# Nanobody Mutations at the Surface of a MaoC-like Dehydratase Domain

The target was the "N-terminal of MaoC-like dehydratase" domain-containing protein from Bacillaceae.

Target sequence: MNFKQWEEATTLPVLITVTEELVNAYYEAASISTKASQHVPPALPMIFYQYINVPWFHEQSFIHKDQVFHYEHPISIGDTLQCTVSLISVERRRQFLVLYQELIGRNEHKHIVFSSKSTLLKEAE

Starting nanobody, numbered sequentially along the chain: QLQLVESGGGLVQAGGSMRLSCAASRNIFLFDMGWHRQAPGKQRELVAKINNGSAYYADSVKGRFTISRDNTKNTVYLQMNSLKVEDTAVYYCAAYLFIVNAYYWGQGTQVTVSS

Backbone model:
Amino acid sequence: MNFKQWEEATTLPVLITVTEELVNAYYEAASISTKASQHVPPALPMIFYQYINVPWFHEQSFIHKDQVFHYEHPISIGDTLQCTVSLISVERRRQFLVLYQELIGRNEHKHIVFSSKSTLLKEAE
Amino acid sequence: QLQLVESGGGLVQAGGSMRLSCAASRNIFLFDMGWHRQAPGKQRELVAKINNGSAYYADSVKGRFTISRDNTKNTVYLQMNSLKVEDTAVYYCAAYLFIVNAYYWGQGTQVTVSS
């Protein structure tokens, strides 16, 4: 795949509502004992990728090198966020491509609530 | 740990159809599910993948193959129509869980398309 063509691209926005069911699904997938929980885990935004069509993220051979979260506001159950994924840059380092990818969630006023930055590696062909 | 078991492979004539199934040992709701194939002497290639919002297909199978998932049965399907000799390969079910950066693979099922 030619990832360079997607550099600086942003997905169509998707509205995602944070529900108890979604939070419980996170805990189940991470092999954490399920509780009747009102706690939103800090890494919850990673599951938002399940609902977003990311055109450059169709291959299943990425190495997830780094993950950084930044919060302007906490996420609460009941919140609806407008989420997008952007491919910030693509760099070649020897036999690997390095993809810097960002997922952003915005509130109803379009203010950023969170930013999630992923560093992904792909073996160059 | 997630275990994946493929079934439905076999011998089919060119122009025919076949449906592959992949049974997962646990809930697949948060997994990107996919099918890959490997023909003799070739590298494994992505055929199709599906999350909860969309499906993706390789150009070589677009319009002929359909991926689907049934989260209530923890099962993923690949409907293969208008089969060609070039589709002959071992087909592998794959799952990816982004939140823990984990890949899971089945053992594969042979699909052979005869002319």
């Amino acid at each position: 795949m030619n990832f360079k063509q997607w550099e600086e691209a942003t997905t169509l926005p998707v509205l995602i509502t944070v529900t108890e069911e979604l939070v419980n699904a996170y805990y189940e997938a991470a092999s954490i004992s399920t509780k009747a929980s009102q706690h939103v885990p800090p890494a919850l935004p990673m599951i938002f990728y399940q609902y977003i069509n990311v055109p450059w993220f169709h291959e299943q051979s990425f190495i997830h090198k780094d993950q950084v979260f930044h919060y302007e506001h906490p996420i609460s159950i009941g919140d609806t966020l407008q989420c997008t994924v952007s491919l910030i840059s693509v760099e070649r380092r020897r036999q690997f491509l390095v993809l810097y990818q960002e997922l952003i969630g915005r509130n109803e006023h379009k203010h950023i609530v969170f930013s999630s930055k992923s560093t992904l590696l792909k073996e160059a062909e | 740990q997630l275990q994946l078991v493929e079934s439905g492979g076999g011998l089919v004539q060119a122009g025919g159809s076949m449906r592959l199934s992949c049974a997962a040992s646990r809930n697949i709701f948060l997994f990107d599910m996919g099918w890959h194939r490997q023909a003799p002497g070739k590298q494994r290639e992505l055929v199709a993948k599906i999350n909860n919002g969309s499906a993706y297909y390789a150009d070589s199978v677009k319009g002929r193959f359909t991926i689907s998932r049934d989260n209530t049965k923890n099962t993923v399907y690949l409907q293969m129509n208008s089969l060609k000799v070039e589709d002959t390969a071992v087909y592998y079910c794959a799952a990816y869980l982004f939140i823990v950066n984990a890949y899971y693979w089945g053992q594969g099922t042979q699909v052979t398309v005869s002319s």

All structures and changes in binding described here were predicted by computation, and none was measured in the lab.

## 1. Leu30Phe

Leu30Phe, in CDR1, ranked lower than the starting design. Leucine had rested against the target's helical residues Ala25, Ala29 and Ile47, with its backbone hydrogen-bonded to Gln50. The phenylalanine variant could not be placed reliably, so a poor fit for the larger ring was only an inference.

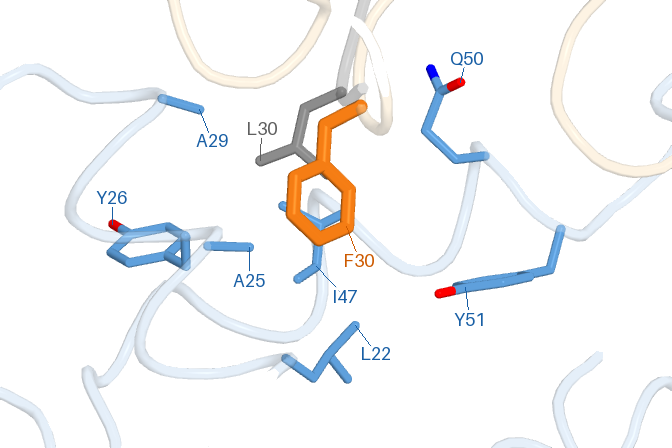
Leu30Phe is shown with the old side chain in gray, the new one in orange, and target residues including Ala25, Ala29, Ile47 and Gln50 in blue. Each close-up shows one of several predicted models, with close polar atoms joined by dashes; the discussion ignores those that don't recur across predictions.

## 2. Met33Val

Met33Val, in CDR1, left the ranking about level and was not kept. Methionine had only grazed target Gln60, and valine found no consistent partner, suggesting that this side chain contributed little to the interface.

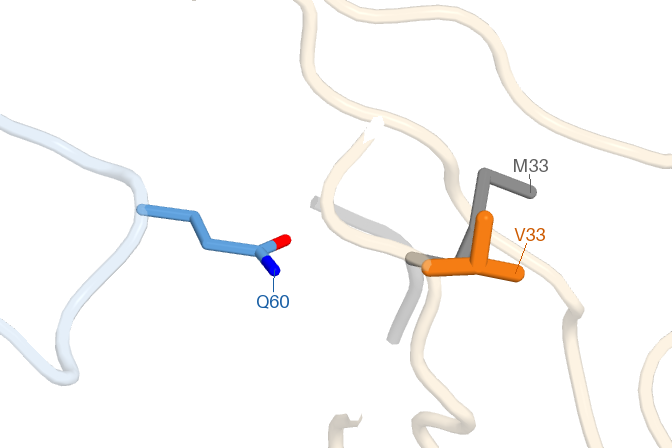
Met33Val is shown with target Gln60.

## 3. Asn52Phe

The CDR2 mutation Asn52Phe came out far behind in the prediction. Asparagine had lain against target Tyr51 and shared a backbone-to-backbone hydrogen bond with Gln50. With phenylalanine, the modelled arrangement was too uncertain to reveal a cause.

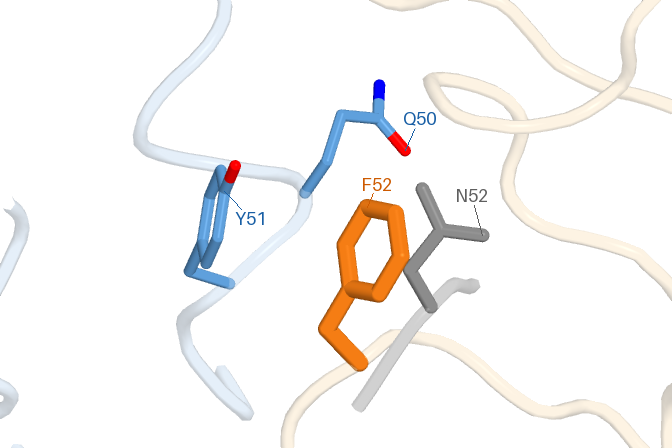
Asn52Phe is shown with target Gln50 and Tyr51.

## 4. Phe31Gln

Phe31Gln, in CDR1, ranked about the same as the starting design, which remained the running best. Both residues merely brushed target Gln50, so the aromatic ring appeared dispensable for contact.

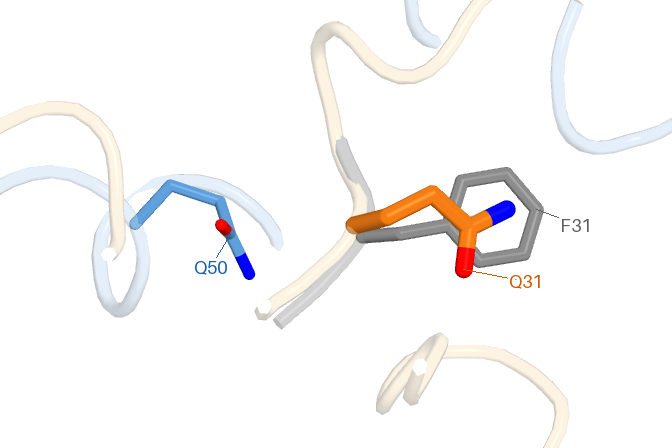
Phe31Gln is shown with target Gln50.

## 5. Gly53Ala

Gly53Ala, in CDR2, was predicted to strengthen binding and became the running best. Glycine had scarcely reached target Gln50, whereas alanine nestled against Tyr51 and Ile52. Binder Ser54 also gained a hydrogen bond to target Asn53, and binder Ile99 and Val100 reached target Ala30, although binder Phe98 lost target Leu120. The added methyl group plausibly filled a small space while making the loop less flexible.

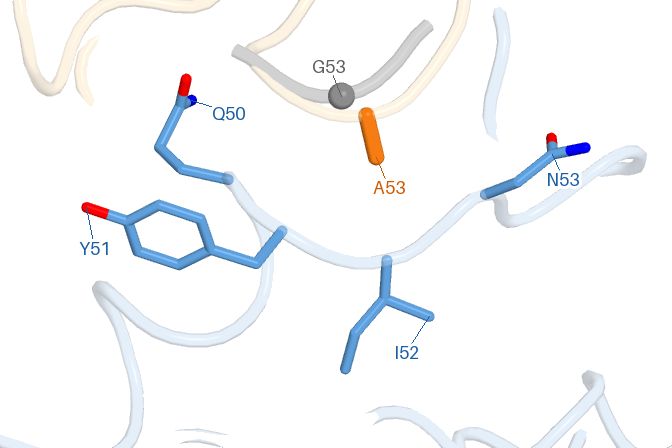
Gly53Ala is shown with target Gln50, Tyr51, Ile52 and Asn53.

## 6. Leu30Tyr

Leu30Tyr was predicted to destabilize the complex relative to the new running best. Tyrosine retained target Ala25 and Ile47 but gave up Ala29 and the backbone hydrogen bond to Gln50. Binder Asn52 also lost its packing against target Tyr51. Together with Leu30Phe, this suggested that the helical surface suited a branched aliphatic side chain better than a ring.

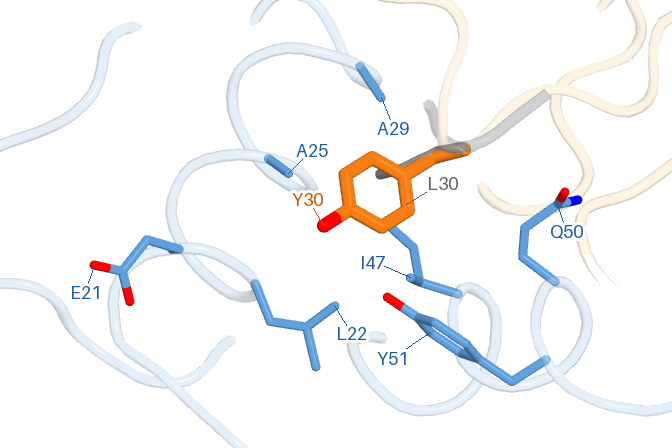
Leu30Tyr is shown with target residues including Ala25, Ala29, Ile47 and Gln50.

## 7. Asp32Pro

The CDR1 candidate Asp32Pro ranked lower. Both aspartate and proline made only marginal contact with target Gln50 in this comparison. Elsewhere, the backbone of binder Phe29 gained a hydrogen bond to that glutamine, but binder Leu97 and Ile99 lost packing on the target's Ala29–Ala30 patch. Proline's constrained backbone may have disturbed the neighboring CDR3.

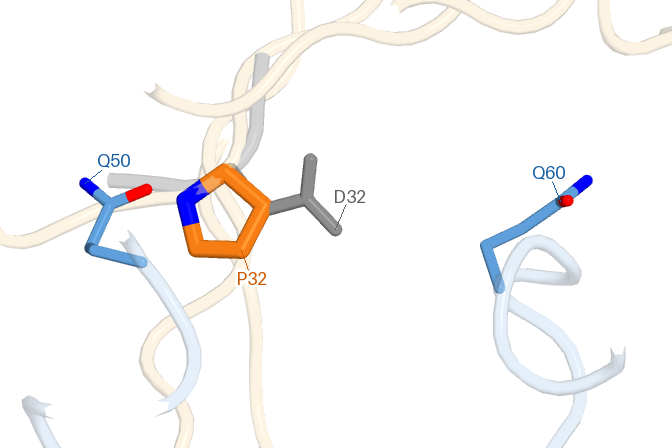
Asp32Pro is shown with target Gln50 and Gln60.

## 8. Phe29Leu

Phe29Leu, in CDR1, came out ahead in the prediction and was carried forward with Gly53Ala. Phenylalanine had leaned on target Tyr51, while leucine only skimmed Ala25, Gln50 and Tyr51. Binder Val100 also lost its contact with target Ala30. The contacts therefore did not explain the gain.

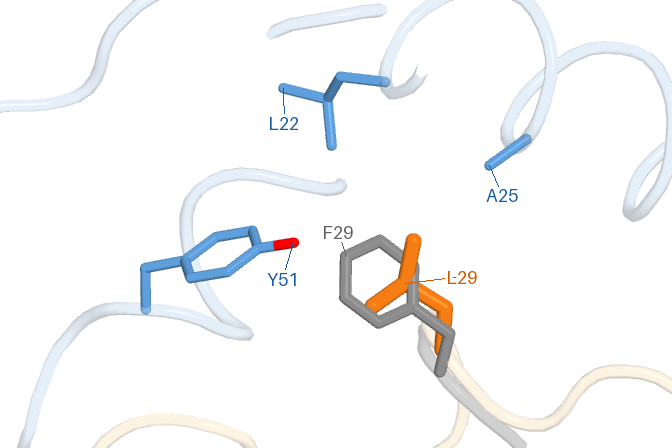
Phe29Leu is shown with target Leu22, Ala25 and Tyr51.

## 9. Asn51Trp

Asn51Trp, in CDR2, was predicted to weaken binding greatly. Asparagine had hydrogen-bonded to the target backbone at Tyr49 and Ile52 while lying against Gln50. Tryptophan instead packed and hydrogen-bonded with target His58. Despite new packing elsewhere, binder Asn52 and Ala53 both lost their backbone bonds to target Gln50. The bulky indole probably dislodged a loop that the small amide had anchored.

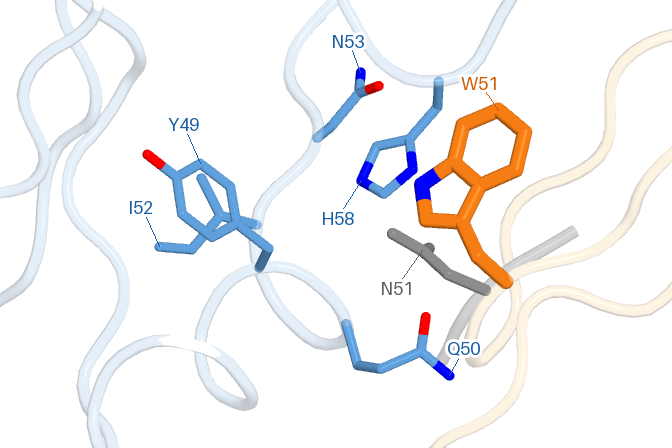
Asn51Trp is shown with target residues including Tyr49, Gln50, Ile52 and His58.

## 10. Asn52Leu

Asn52Leu made little difference to the ranking and was not adopted. Leucine preserved the backbone bond to target Gln50 and the contact with Tyr51, and added packing against Gln50. Because the hydrogen bond came from the main chain, the amide side chain was apparently replaceable.

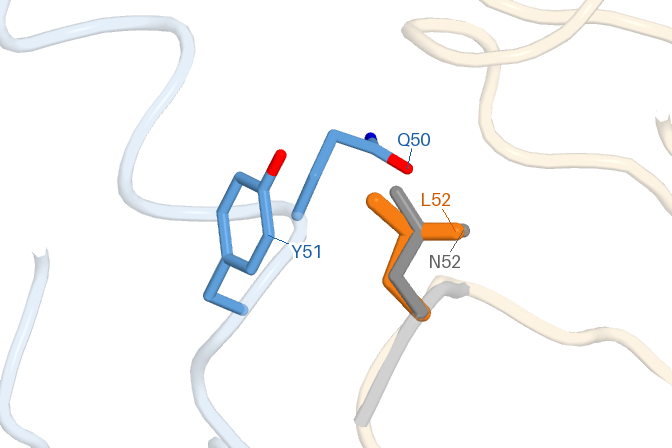
Asn52Leu is shown with target Gln50 and Tyr51.

## 11. Asn52Tyr

Asn52Tyr ranked far lower than the running best. Tyrosine made the same contacts with target Gln50 and Tyr51 as leucine had, but neighboring binder Ala53 lost its backbone bond to that glutamine. This hardly explained so large a drop, although the similar outcome with phenylalanine suggested that the loop accommodated aromatic rings poorly here.

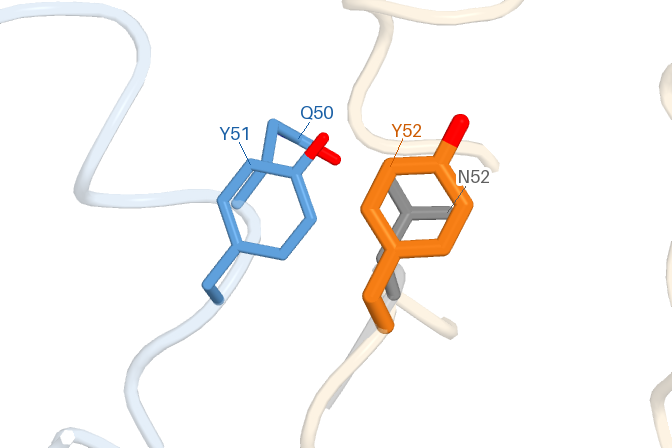
Asn52Tyr is shown with target Gln50 and Tyr51.

## 12. Ser54Asn

With Ser54Asn in CDR2, the design came out behind in the prediction. Serine had packed against the target's loop residue Asn53, and asparagine kept that contact while also forming a hydrogen bond to it. The contacts left the decline unexplained: an added hydrogen bond did not guarantee a higher rank.

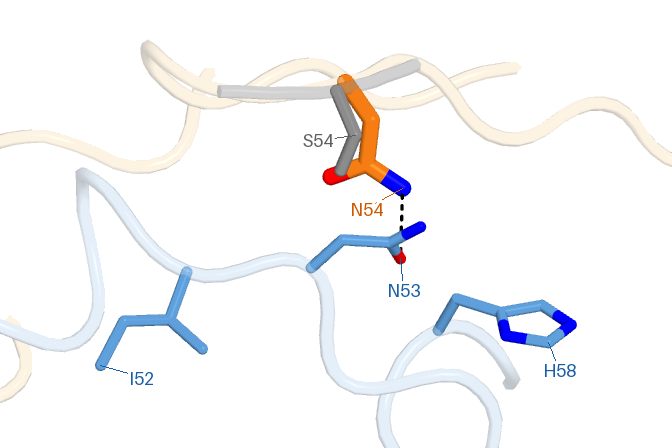
Ser54Asn is shown with target Ile52, Asn53 and His58.

## 13. Asp32Ser

Asp32Ser left predicted binding essentially unchanged, and aspartate was retained. Where aspartate had lightly touched target Gln50, the serine backbone hydrogen-bonded to Gln50 and Gln60. Binder Lys49 gained a salt bridge to target Glu59 but lost its bond to the His58 backbone, and binder Ala53 lost its backbone bond to target Gln50. Gains and losses may have cancelled.

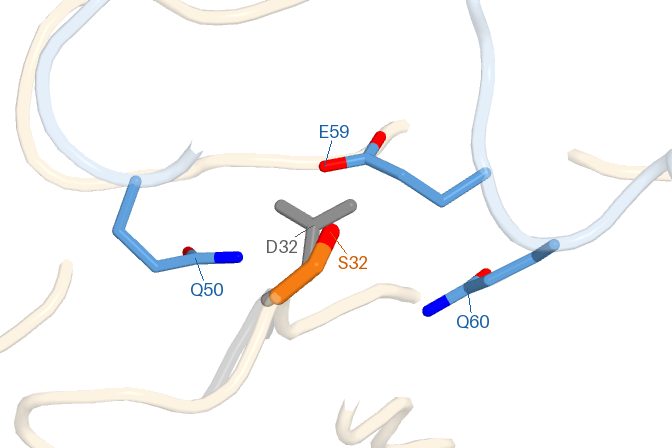
Asp32Ser is shown with target Gln50, Glu59 and Gln60.

## 14. Phe98Val

Phe98Val, in CDR3, was predicted to stabilize the complex and joined the running best. Phenylalanine had spanned target Met46, Tyr49 and His64, whereas valine contacted only Met46. Meanwhile, binder Arg26 gained a hydrogen bond to the backbone of target Ala29. A smaller hydrophobic side chain may have let the nanobody settle more comfortably.

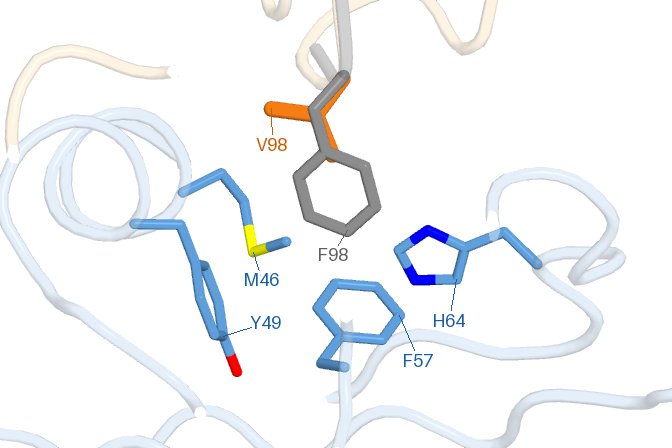
Phe98Val is shown with target Met46, Tyr49, Phe57 and His64.

## 15. Val98Trp

Val98Trp ranked lower, so valine stayed. Tryptophan reached beyond target Met46 to Tyr49, Phe57 and His64, and hydrogen-bonded to the histidine. Both aromatic residues thus touched more of the target than valine yet ranked below it, suggesting that accommodating a ring cost more than its contacts returned.

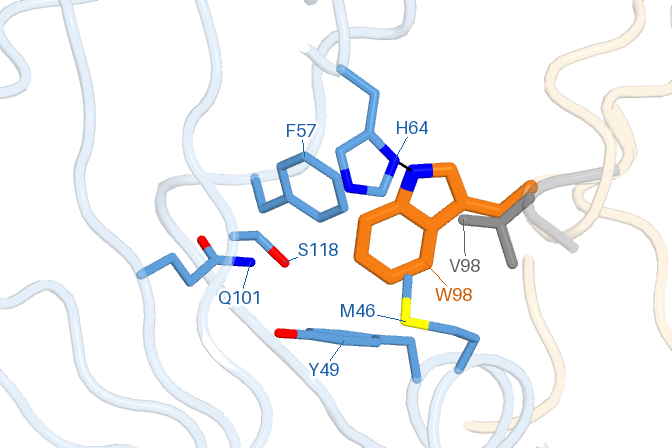
Val98Trp is shown with target residues including Met46, Tyr49, Phe57 and His64.

## 16. Asp32Gly

Asp32Gly was predicted to weaken binding and was set aside. In this running best, aspartate hydrogen-bonded to target Gln50, and glycine did so through its backbone. Since serine had been tolerated and proline had not, the position seemed to prefer a small polar residue with ordinary backbone flexibility.

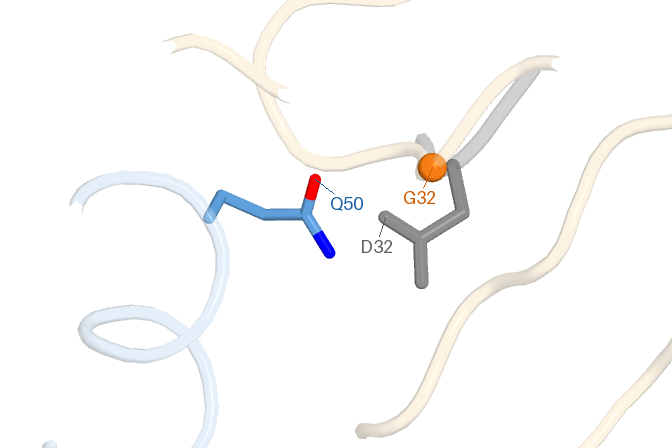
Asp32Gly is shown with target Gln50.

## The overall best design

Candidate 14, carrying Phe29Leu/Gly53Ala/Phe98Val, was the overall best. It ranked far higher than the starting design, and its interface was predicted with confidence.

Final sequence: QLQLVESGGGLVQAGGSMRLSCAASRNILLFDMGWHRQAPGKQRELVAKINNASAYYADSVKGRFTISRDNTKNTVYLQMNSLKVEDTAVYYCAAYLVIVNAYYWGQGTQVTVSS

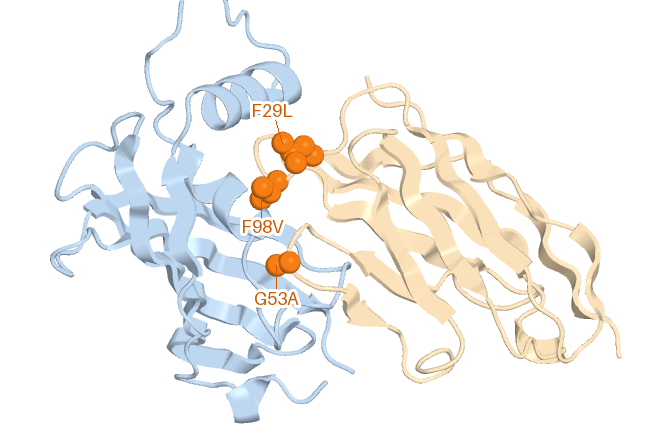
The whole final complex is shown with the target in pale blue, the binder in pale orange, and the side chains changed by Phe29Leu/Gly53Ala/Phe98Val as orange spheres.

## What this target wants from a binder

The predictions favored a closely fitted CDR2 along target Tyr49 to Asn53. On the binder, this meant a small amide at position 51 to bond with the target backbone, asparagine or leucine at 52, alanine at 53 and serine at 54. Binder Lys49, Tyr56 and Tyr103 engaged the target loop from Phe57 to Gln60, though they were never varied.

Against the target helices, the predictions favored aliphatic binder residues: leucine at 30 for target Ala25 and Ile47, and valine at 98 for target Met46. Leucine also outranked phenylalanine at binder position 29, for unclear reasons. Binder Arg26, Leu97, Ile99 and Val100, all unvaried, covered the helix around target Ala29. Binder position 32 suited aspartate or serine facing target Gln50.

The binder choices to avoid were aromatic rings at 30, 51, 52 and 98, proline or glycine at 32, and asparagine at 54. The largest predicted penalties came from rings at 51 and 52, where the nanobody hydrogen-bonded directly to the target backbone.